Mutations at the interface of a nanobody designed against a short-chain dehydrogenase/reductase

The starting design is a 120-residue nanobody (VHH) that sits on the C-terminal region of its target, the short-chain dehydrogenase/reductase SDR. All structures and outcomes here are computed predictions, and none is an experimental measurement.

Target sequence: MVHNAALVRPDRPGELSVRAHLDAWAVNVVGALTTTAHVAPGMARRGGGSFIVTGGMPEAKPEYVGLSLGKAGVRALVELLDKEYGPSGVHVATVTVAGPVAPGTPFDPDDIAEHYWRLHTQPRERWQREVVHSG

Starting design: QVQLQESGGGLVQAGGSLRLSCAASGSIFRIISGGWYRQAPGKQRELVAHSTSRGKIIYADSVKGRFTISRDNAKNTVYLQMNSLKPEDTAVYYCNALIEITRNTAKYYWGQGTQVTVSS

Structure prediction before any mutation:
């Protein structure tokens, strides 16, 4: 399963209201958490599966405060979900995309998609929690 | 360690042709995708051609019909055939590639660049 939901909104420190930051966090992080919590127990009962979250912002940027915080939250979320569901055979991972997805660039969606297939097919002894597509 | 090495650059007259090669070496299973980008002095790096992992090929409008990207997976090499060269094609040309380094792991690499100079 692949989770790609994100709220991409530029902001500088202090520009967004508290409510706008909470809304961004709900989309960028909590959505992945609630989806995983609903599907991962069933994957574990069926003998395993994979849950892959699209990450980004490997470095925080002051022109994207809300998104930077959300993508850091995704990295932490993947770590904790791996600890919770990994022992049951569920591969929880993130693909960290370090730039804007666009055709005909080093961030072509076809090329980025290769990481998801490879994560899905990794044997348990070779599981990665994070793959960085640096472009 | 994986390295990309460009070759085939040089000086050519306008209207001429060059073939650039980008050879991948090191612990490599295969090239999954490849591309060519160029940078003229004082300008940003720009797309020339990109061959995606699914075989889609994208060219910059300025080179369409004149340049052809290809791959030889047996030789772990990406090529750029450049025909009908113009002085405006003068730049450092960089290759990149998404490379399968193990059966389940792929990583993106850049070459060091090769100079192409087209004289009028």
């Amino acid at each position: 399963m692949v989770h790609n939901a994100a709220l991409v909104r530029p902001d500088r420190p202090g520009e967004l209201s508290v409510r706008a930051h909470l809304d961004a966090w709900a989309v960028n992080v909590v959505g992945a958490l609630t989806t995983t919590a609903h599907v991962a127990p069933g994957m574990a009962r069926r003998g395993g599966g994979s849950f892959i979250v699209t990450g980004g912002m490997p470095e925080a940027k002051p022109e994207y405060v809300g998104l930077s915080l959300g993508k850091a939250g995704v990295r932490a979320l993947v770590e904790l979900l791996d600890k919770e569901y990994g022992p049951s055979g569920v591969h929880v991972a993130t693909v960290t995309v370090a730039g804007p997805v666009a055709p005909g660039t080093p961030f072509d969606p076809d090329d980025i998609a290769e990481h998801y297939w490879r994560l899905h097919t990794q044997p348990r002894e070779r599981w990665q929690r994070e793959v960085v597509h640096s472009g | 360690q994986v390295q990309l090495q460009e070759s085939g650059g040089g000086l050519v007259q306008a209207g001429g042709s060059l073939r650039l090669s980008c050879a991948a070496s090191g612990s490599i299973f295969r090239i999954i995708s490849g591309g060519w980008y160029r940078q003229a002095p004082g300008k940003q790096r720009e797309l020339v051609a990109h061959s995606t992992s699914r075989g889609k090929i994208i060219y910059a409008d300025s080179v369409k019909g004149r340049f052809t990207i290809s791959r030889d997976n047996a030789k772990n090499t990406v090529y750029l055939q450049m025909n009908s060269l113009k002085p405006e094609d003068t730049a450092v040309y960089y290759c990149n590639a998404l490379i399968e380094i193990t059966r389940n792991t792929a990583k993106y690499y850049w070459g060091q660049g090769t100079q192409v100079t087209v004289s009028s």

Numbering is sequential along each chain and follows no antibody scheme. The binder's CDR1 and CDR2 meet a helix bearing target D110, D111, E114 and R118, while CDR3 reaches from this helix toward target Q122 and the C-terminal G135. Framework residues Y37, L47 and W110 cover the target loop from G104 to P106. Each mutant is made from the running best, initially the starting design, and ranked against it.

L98Y/N104Y ranks far worse. Before mutation, binder L98 lies against target D111 and E114, and binder N104 hydrogen-bonds to target T121 and Q122. The mutant cannot be placed reliably on the target. A tyrosine may be too bulky for the leucine's place against the helix, but the two CDR3 mutations are not tested separately.

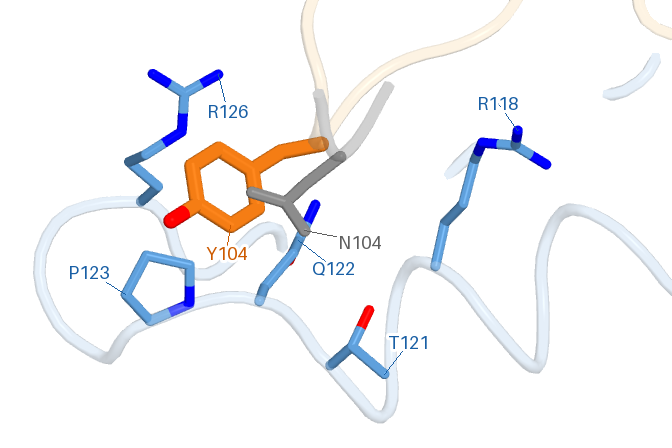
N104Y near target T121, Q122, P123 and R126, with the mutant laid onto the earlier pose, the old side chain gray, the new one orange and target residues blue. Only one of the repeated predictions is pictured each time, with dashes for its possible hydrogen bonds; the discussion ignores those that don't recur across predictions.

N104L/T105N also ranks far worse, and its binding mode is uncertain. Leucine cannot make the side-chain hydrogen bond from binder N104 to target T121, while binder T105 only grazes target R118, Q122 and Q128 to begin with. Either change could disturb this part of CDR3.

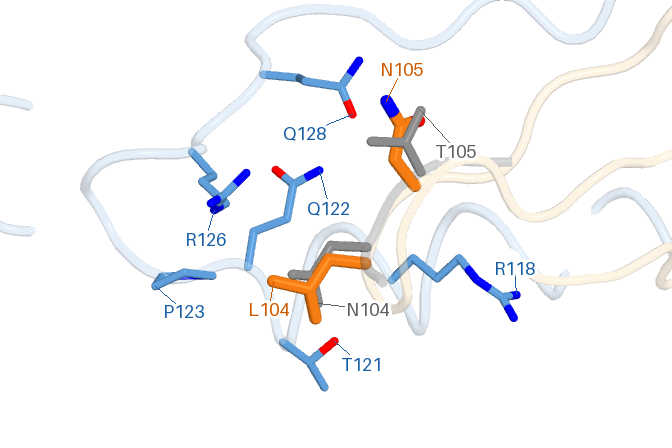
N104L/T105N with target R118, T121, Q122, P123, R126 and Q128.

With S33H/L98R, the design ranks far worse. Binder S33 in CDR1 hydrogen-bonds to target D111, and binder L98 rests on that same aspartate and on target E114. Arginine might seem suited to these acids, yet no dependable pose emerges. Two larger side chains may crowd a spot that serine and leucine already fill.

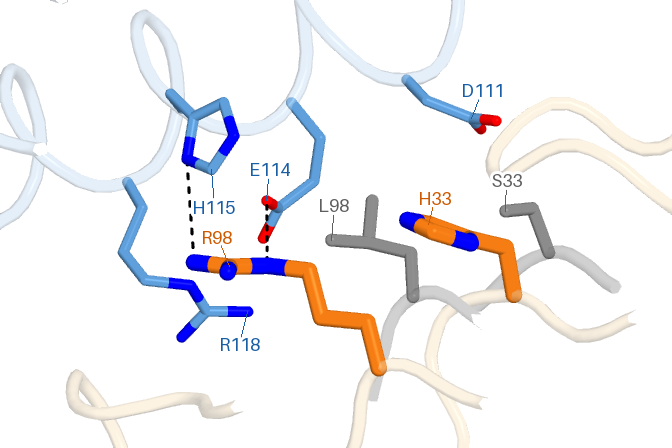
S33H/L98R with target D111, E114, H115 and R118.

I32L/I99L/E100D ranks better and becomes the running best. Binder L32 keeps the isoleucine's contacts with target E114 and R118, and position 99 has no stable contact before or after. The shorter D100 retains the salt bridge to target R118, though not the glutamate's packing. Nearby, binder R103 gains a backbone hydrogen bond to target R118, binder N104 trades target T121 for R126, and binder A106 eases away from the helix. A modest resettling of CDR3 may explain the gain, which cannot be assigned to one mutation.

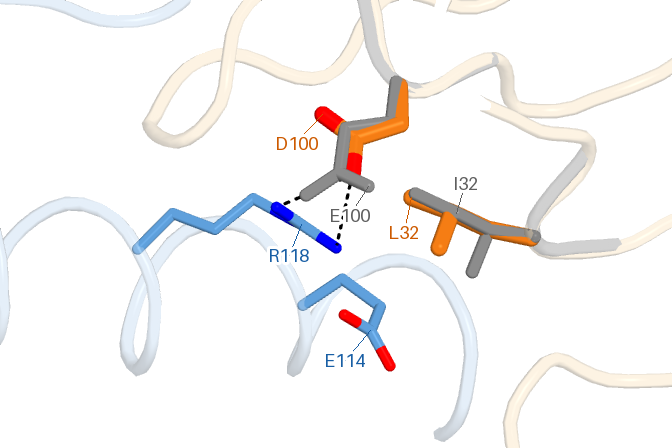
I32L/E100D beside target E114 and R118.

R30D/K56H ranks far worse. Binder R30 in CDR1 sits close to the like-charged target R118, and aspartate turns this into a salt bridge. Position 56 in CDR2 stays at the margin of target D110. However, binder Y37, L47 and H50 lose contact with target T105, G104 and D108, respectively. The new charge pair apparently does not make up for loosening the other side of the interface.

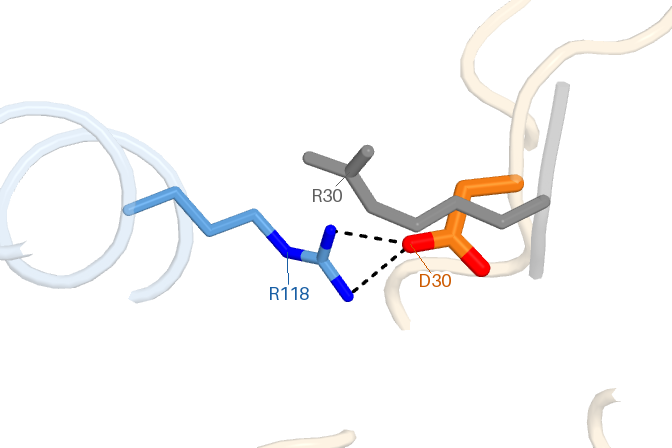
R30D beside target R118, with the earlier binder laid onto the new pose.

The N104E/A106Q mutant ranks far worse and has no well-defined placement. In the running best, binder N104 engages target Q122 and R126, and the small binder A106 just brushes target H115 and R118. Glutamate could in principle pair with target R126, but any such benefit may be outweighed by fitting glutamine so close to the helix.

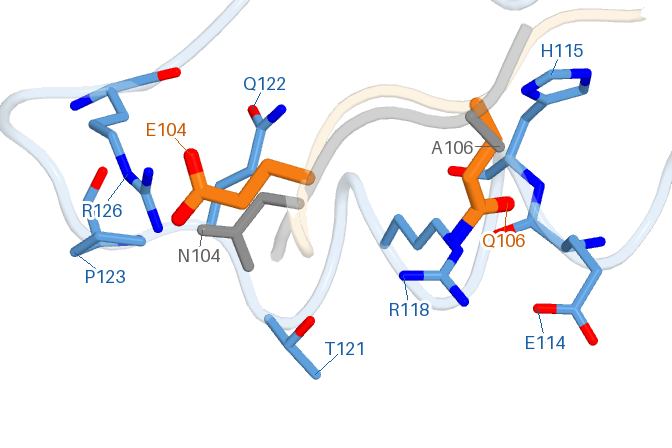
N104E/A106Q laid onto the earlier pose, with target H115, R118, Q122 and R126 among the residues drawn.

I58L/T105I ranks far worse. Binder I58 in CDR2 rests against target P103 and G104, whereas leucine makes no lasting contact, suggesting that the position of the side-chain branch matters. Binder I105 only skims target Q128 and E130, and binder N104 loses its hydrogen bond to target R126. Both loops thus give up contact.

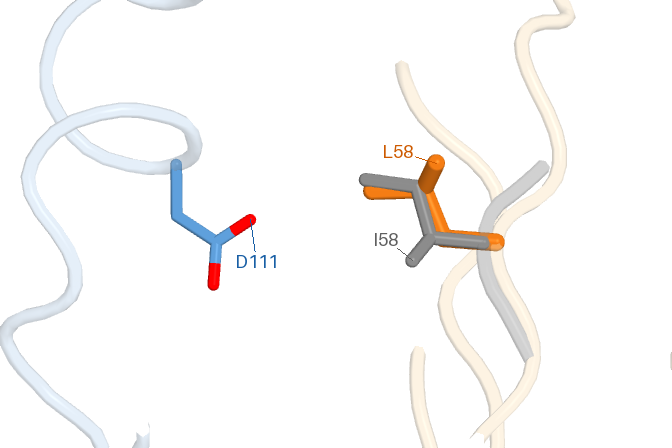
I58L with target D111, the earlier binder laid onto the new pose.

For R30K/K56V, the ranking is worse. Binder K30 no longer sits steadily near target R118, and binder V56 remains peripheral to target D110, without the lysine's complementary charge. The hydrogen bond from binder N104 to target R126 also disappears. Relieving the close approach of like charges brings no net benefit in this pair.

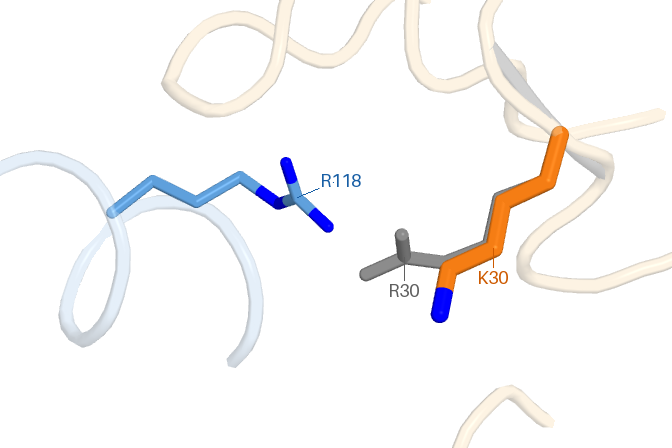
R30K with target R118.

L32P/N96L ranks far worse, with no trustworthy model of the complex. Binder L32 normally lies across target E114 and R118, while binder N96 has only a glancing contact with target P106. Proline shortens the side chain and constrains the backbone, so it may distort CDR1 next to the hydrogen-bonding S33.

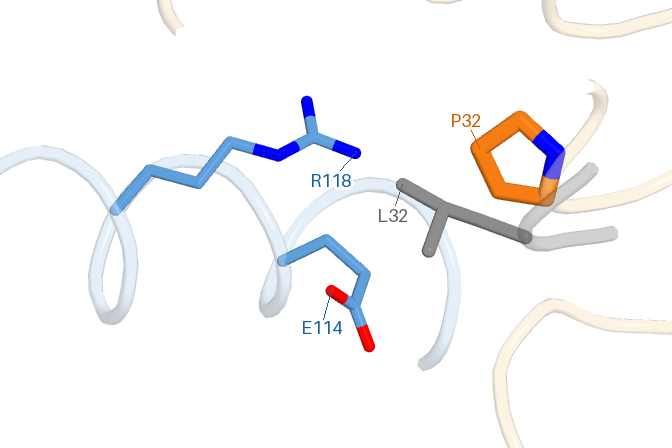
L32P beside target E114 and R118.

H50Y/R54P likewise ranks far worse, and its position on the target is unresolved. Binder H50 hydrogen-bonds to target D111 and touches D108, and binder R54 leans on target D110. A larger ring and a rigid proline together plausibly disrupt the fit of CDR2 to this acidic patch.

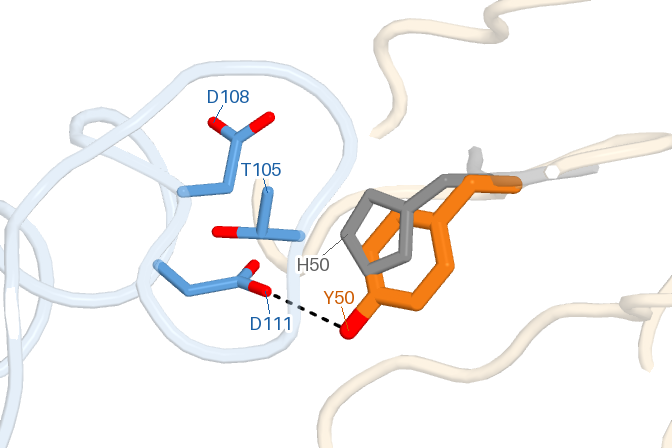
H50Y with target T105, D108 and D111.

K56R/T105F ranks better and is carried forward. Where the lysine scarcely reached target D110, binder R56 forms salt bridges with both D108 and D110, as suits a broad guanidinium group. Binder F105 turns a marginal position into one that lies against target Q128 and V131. These additions appear to outweigh the lost contacts of binder H50 with target D108, binder I58 with target P103, and binder R103 with target R118. Either mutation, or both, could be responsible.

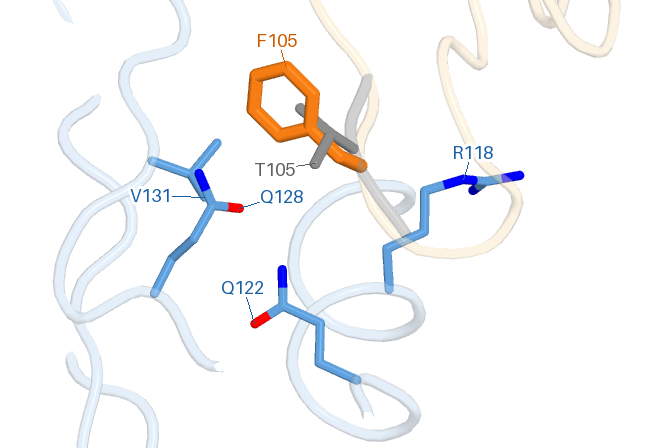
T105F with target R118, Q122, Q128 and V131.

N96L/D100Y ranks worse. Binder Y100 replaces the salt bridge to target R118 with hydrogen bonds to H115 and R118, and packs against these and V131. Other contacts also appear, including binder L98 with target H133. However, binder L32 leaves target R118, and binder Y37 exchanges its packing against target T105 and P106 for a hydrogen bond to the G104 backbone. The new contacts seem a poor trade for the charge pair and the original seating. Binder L96 stays marginal to target P106, and the survival of a pose here points to proline as the more disruptive part of L32P/N96L.

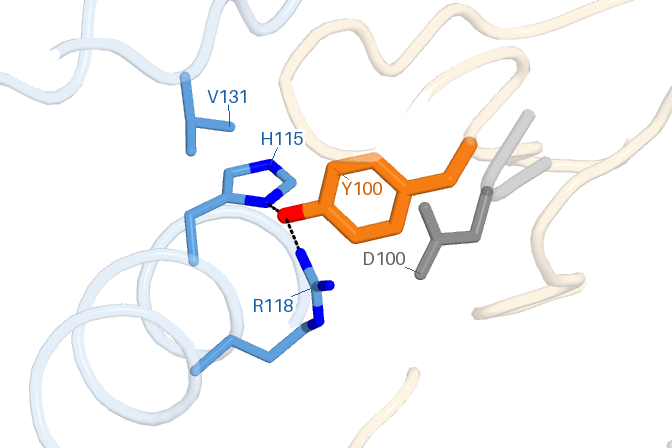
D100Y with target H115, R118 and V131, the earlier binder laid onto the new pose.

H50R/S53G ranks far worse. Binder R50 makes a salt bridge with target D111, but glycine at 53 keeps only the backbone hydrogen bond to that residue, losing the serine's bonds to target E114 and the D110 backbone. The pose shifts: binder R54 reaches target A113 and W117, while binder L32 leaves target E114 and binder Y37 leaves target T105 and P106. The serine hydroxyl may help hold CDR2 in register, although the longer arginine could also drive the shift.

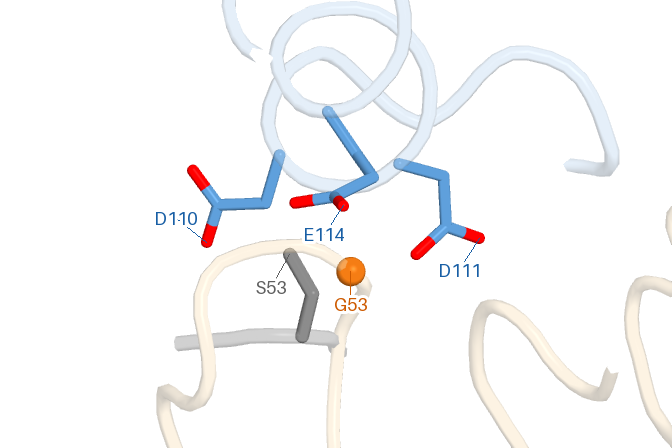
S53G with target D110, D111 and E114.

The triple mutant L32Y/S53A/R54S ranks far worse and yields no credible pose. Alanine again removes the hydroxyl of binder S53, serine shortens the side chain that lay on target D110, and tyrosine adds bulk where binder L32 met target E114 and R118. The result is consistent with a need for S53 but does not isolate it.

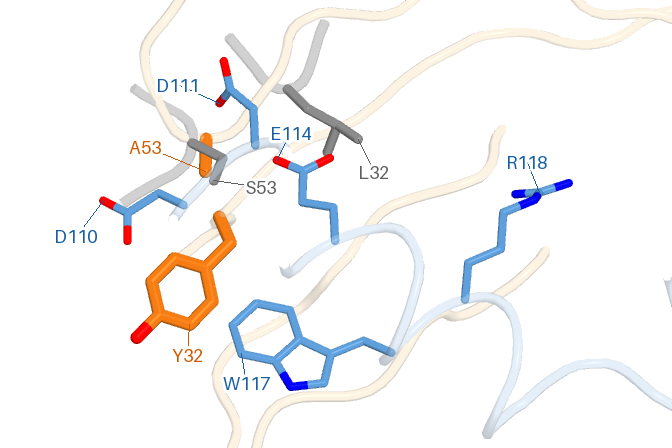
L32Y/S53A with target D110, D111, E114, W117 and R118.

D100S/A106G ranks far worse, leaving the binder's orientation in doubt. Serine cannot keep the salt bridge from binder D100 to target R118. Glycine removes the methyl group near target H115, R118 and V131 and may make CDR3 more flexible. As with D100Y, loss of the acid accompanies a poorer ranking.

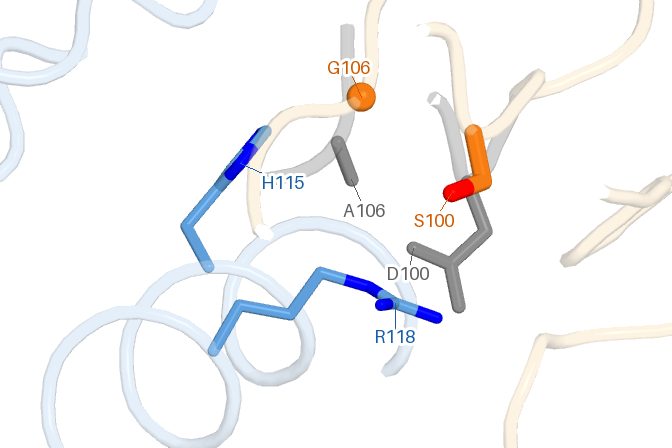
D100S/A106G beside target H115 and R118.

N104Y/Y108Q ranks better and takes over as the running best. Binder Y104 keeps the backbone hydrogen bond to target Q122 and spreads its ring over T121, Q122, P123 and R126. Binder Q108 gives up the tyrosine's packing against target P106 but stays against H133 and G135, adding hydrogen bonds to H133 and the backbones of P106 and G135. An aromatic face seems to suit the first site and an amide the exposed backbone at the second. N104Y also occurs in L98Y/N104Y, which suggests that L98Y caused that setback, although the backgrounds differ.

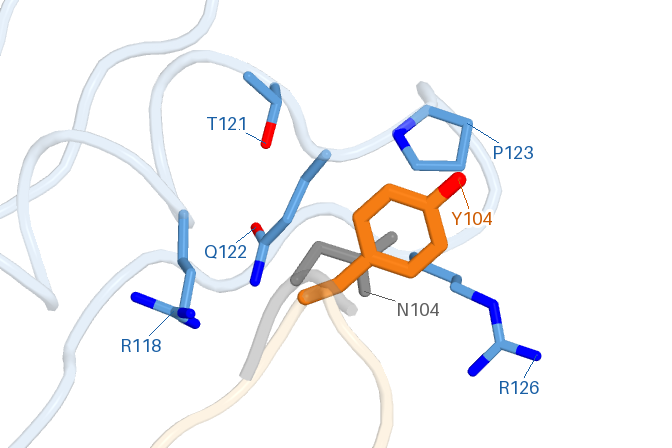
N104Y with target R118, T121, Q122, P123 and R126.

L32D/T52R/A106N ranks far worse. The binder adopts a different pose, in which its D32 forms salt bridges with target R118 and R126. Binder R52 pairs with target D111 and touches E114, abandoning the threonine's contacts with D108 and D110. Binder N106, formerly a marginal alanine, hydrogen-bonds to target Q128 and pairs backbone to backbone with E130 and V132. These contacts look favorable individually and do not explain the drop, but they come at the expense of the established pose.

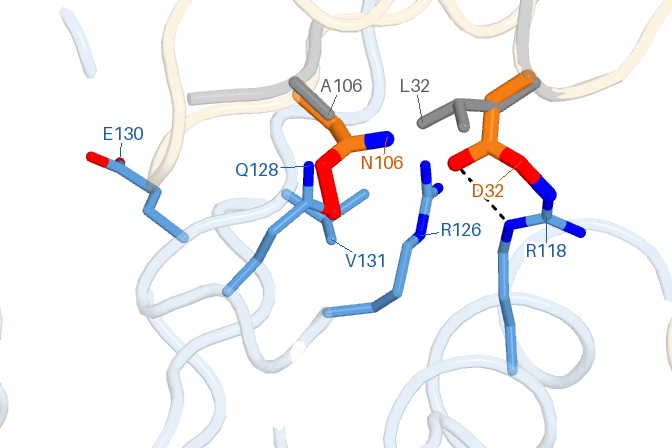
L32D/A106N with target R118, R126, Q128, E130 and V131, the earlier binder laid onto the new pose.

I58K/Y104S ranks far worse. Binder K58 loses the isoleucine's contact with target G104, and binder S104 leaves the T121 to R126 surface, only grazing target Q128 and E130. Binder L47 also comes off target G104, and binder D100 no longer packs against target R118. Removing nonpolar surface at both ends of the interface probably weakens the fit.

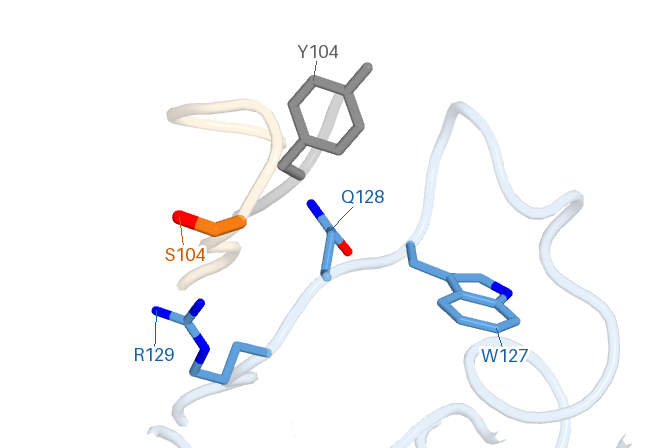
Y104S with target W127, Q128 and R129, the earlier binder laid onto the new pose.

The best design overall carries I32L/K56R/I99L/E100D/N104Y/T105F/Y108Q. It ranks far better than the starting design, and its interface is predicted with confidence.

Final design: QVQLQESGGGLVQAGGSLRLSCAASGSIFRILSGGWYRQAPGKQRELVAHSTSRGRIIYADSVKGRFTISRDNAKNTVYLQMNSLKPEDTAVYYCNALLDITRYFAKQYWGQGTQVTVSS

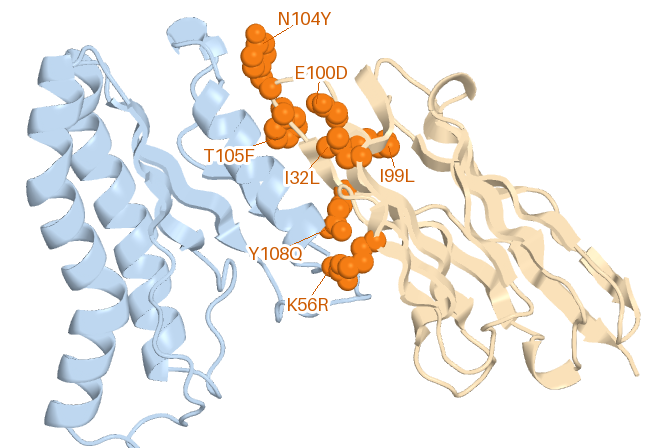
The final complex, with the target pale blue, the binder pale orange and side chains that differ from the start as orange spheres.

The predictions favor a binder that meets the target's acidic D108, D110, D111 and E114 with compact hydrogen-bonding residues, namely S33, H50, T52 and S53, supported by arginine at 56. They favor leucines at binder positions 32 and 98 against the helix, and an aspartate at 100 facing target R118. Further along CDR3, the preferred combination is tyrosine at 104 over target T121 to R126, phenylalanine at 105 against target Q128, and glutamine at 108 bonding to target P106, H133 and G135. Binder Y37, L47, I58 and W110 supply nonpolar cover for the target's G104 to P106 loop.

Because the mutations come in groups, these preferences are inferences. The predictions disfavor mutants with larger residues at binder positions 33, 50, 52 or 98, proline at 32 or 54, or replacements for S53, I58, A106 or the acid at 100. They also argue against adding salt bridges that displace the binder from the target's loop and helix.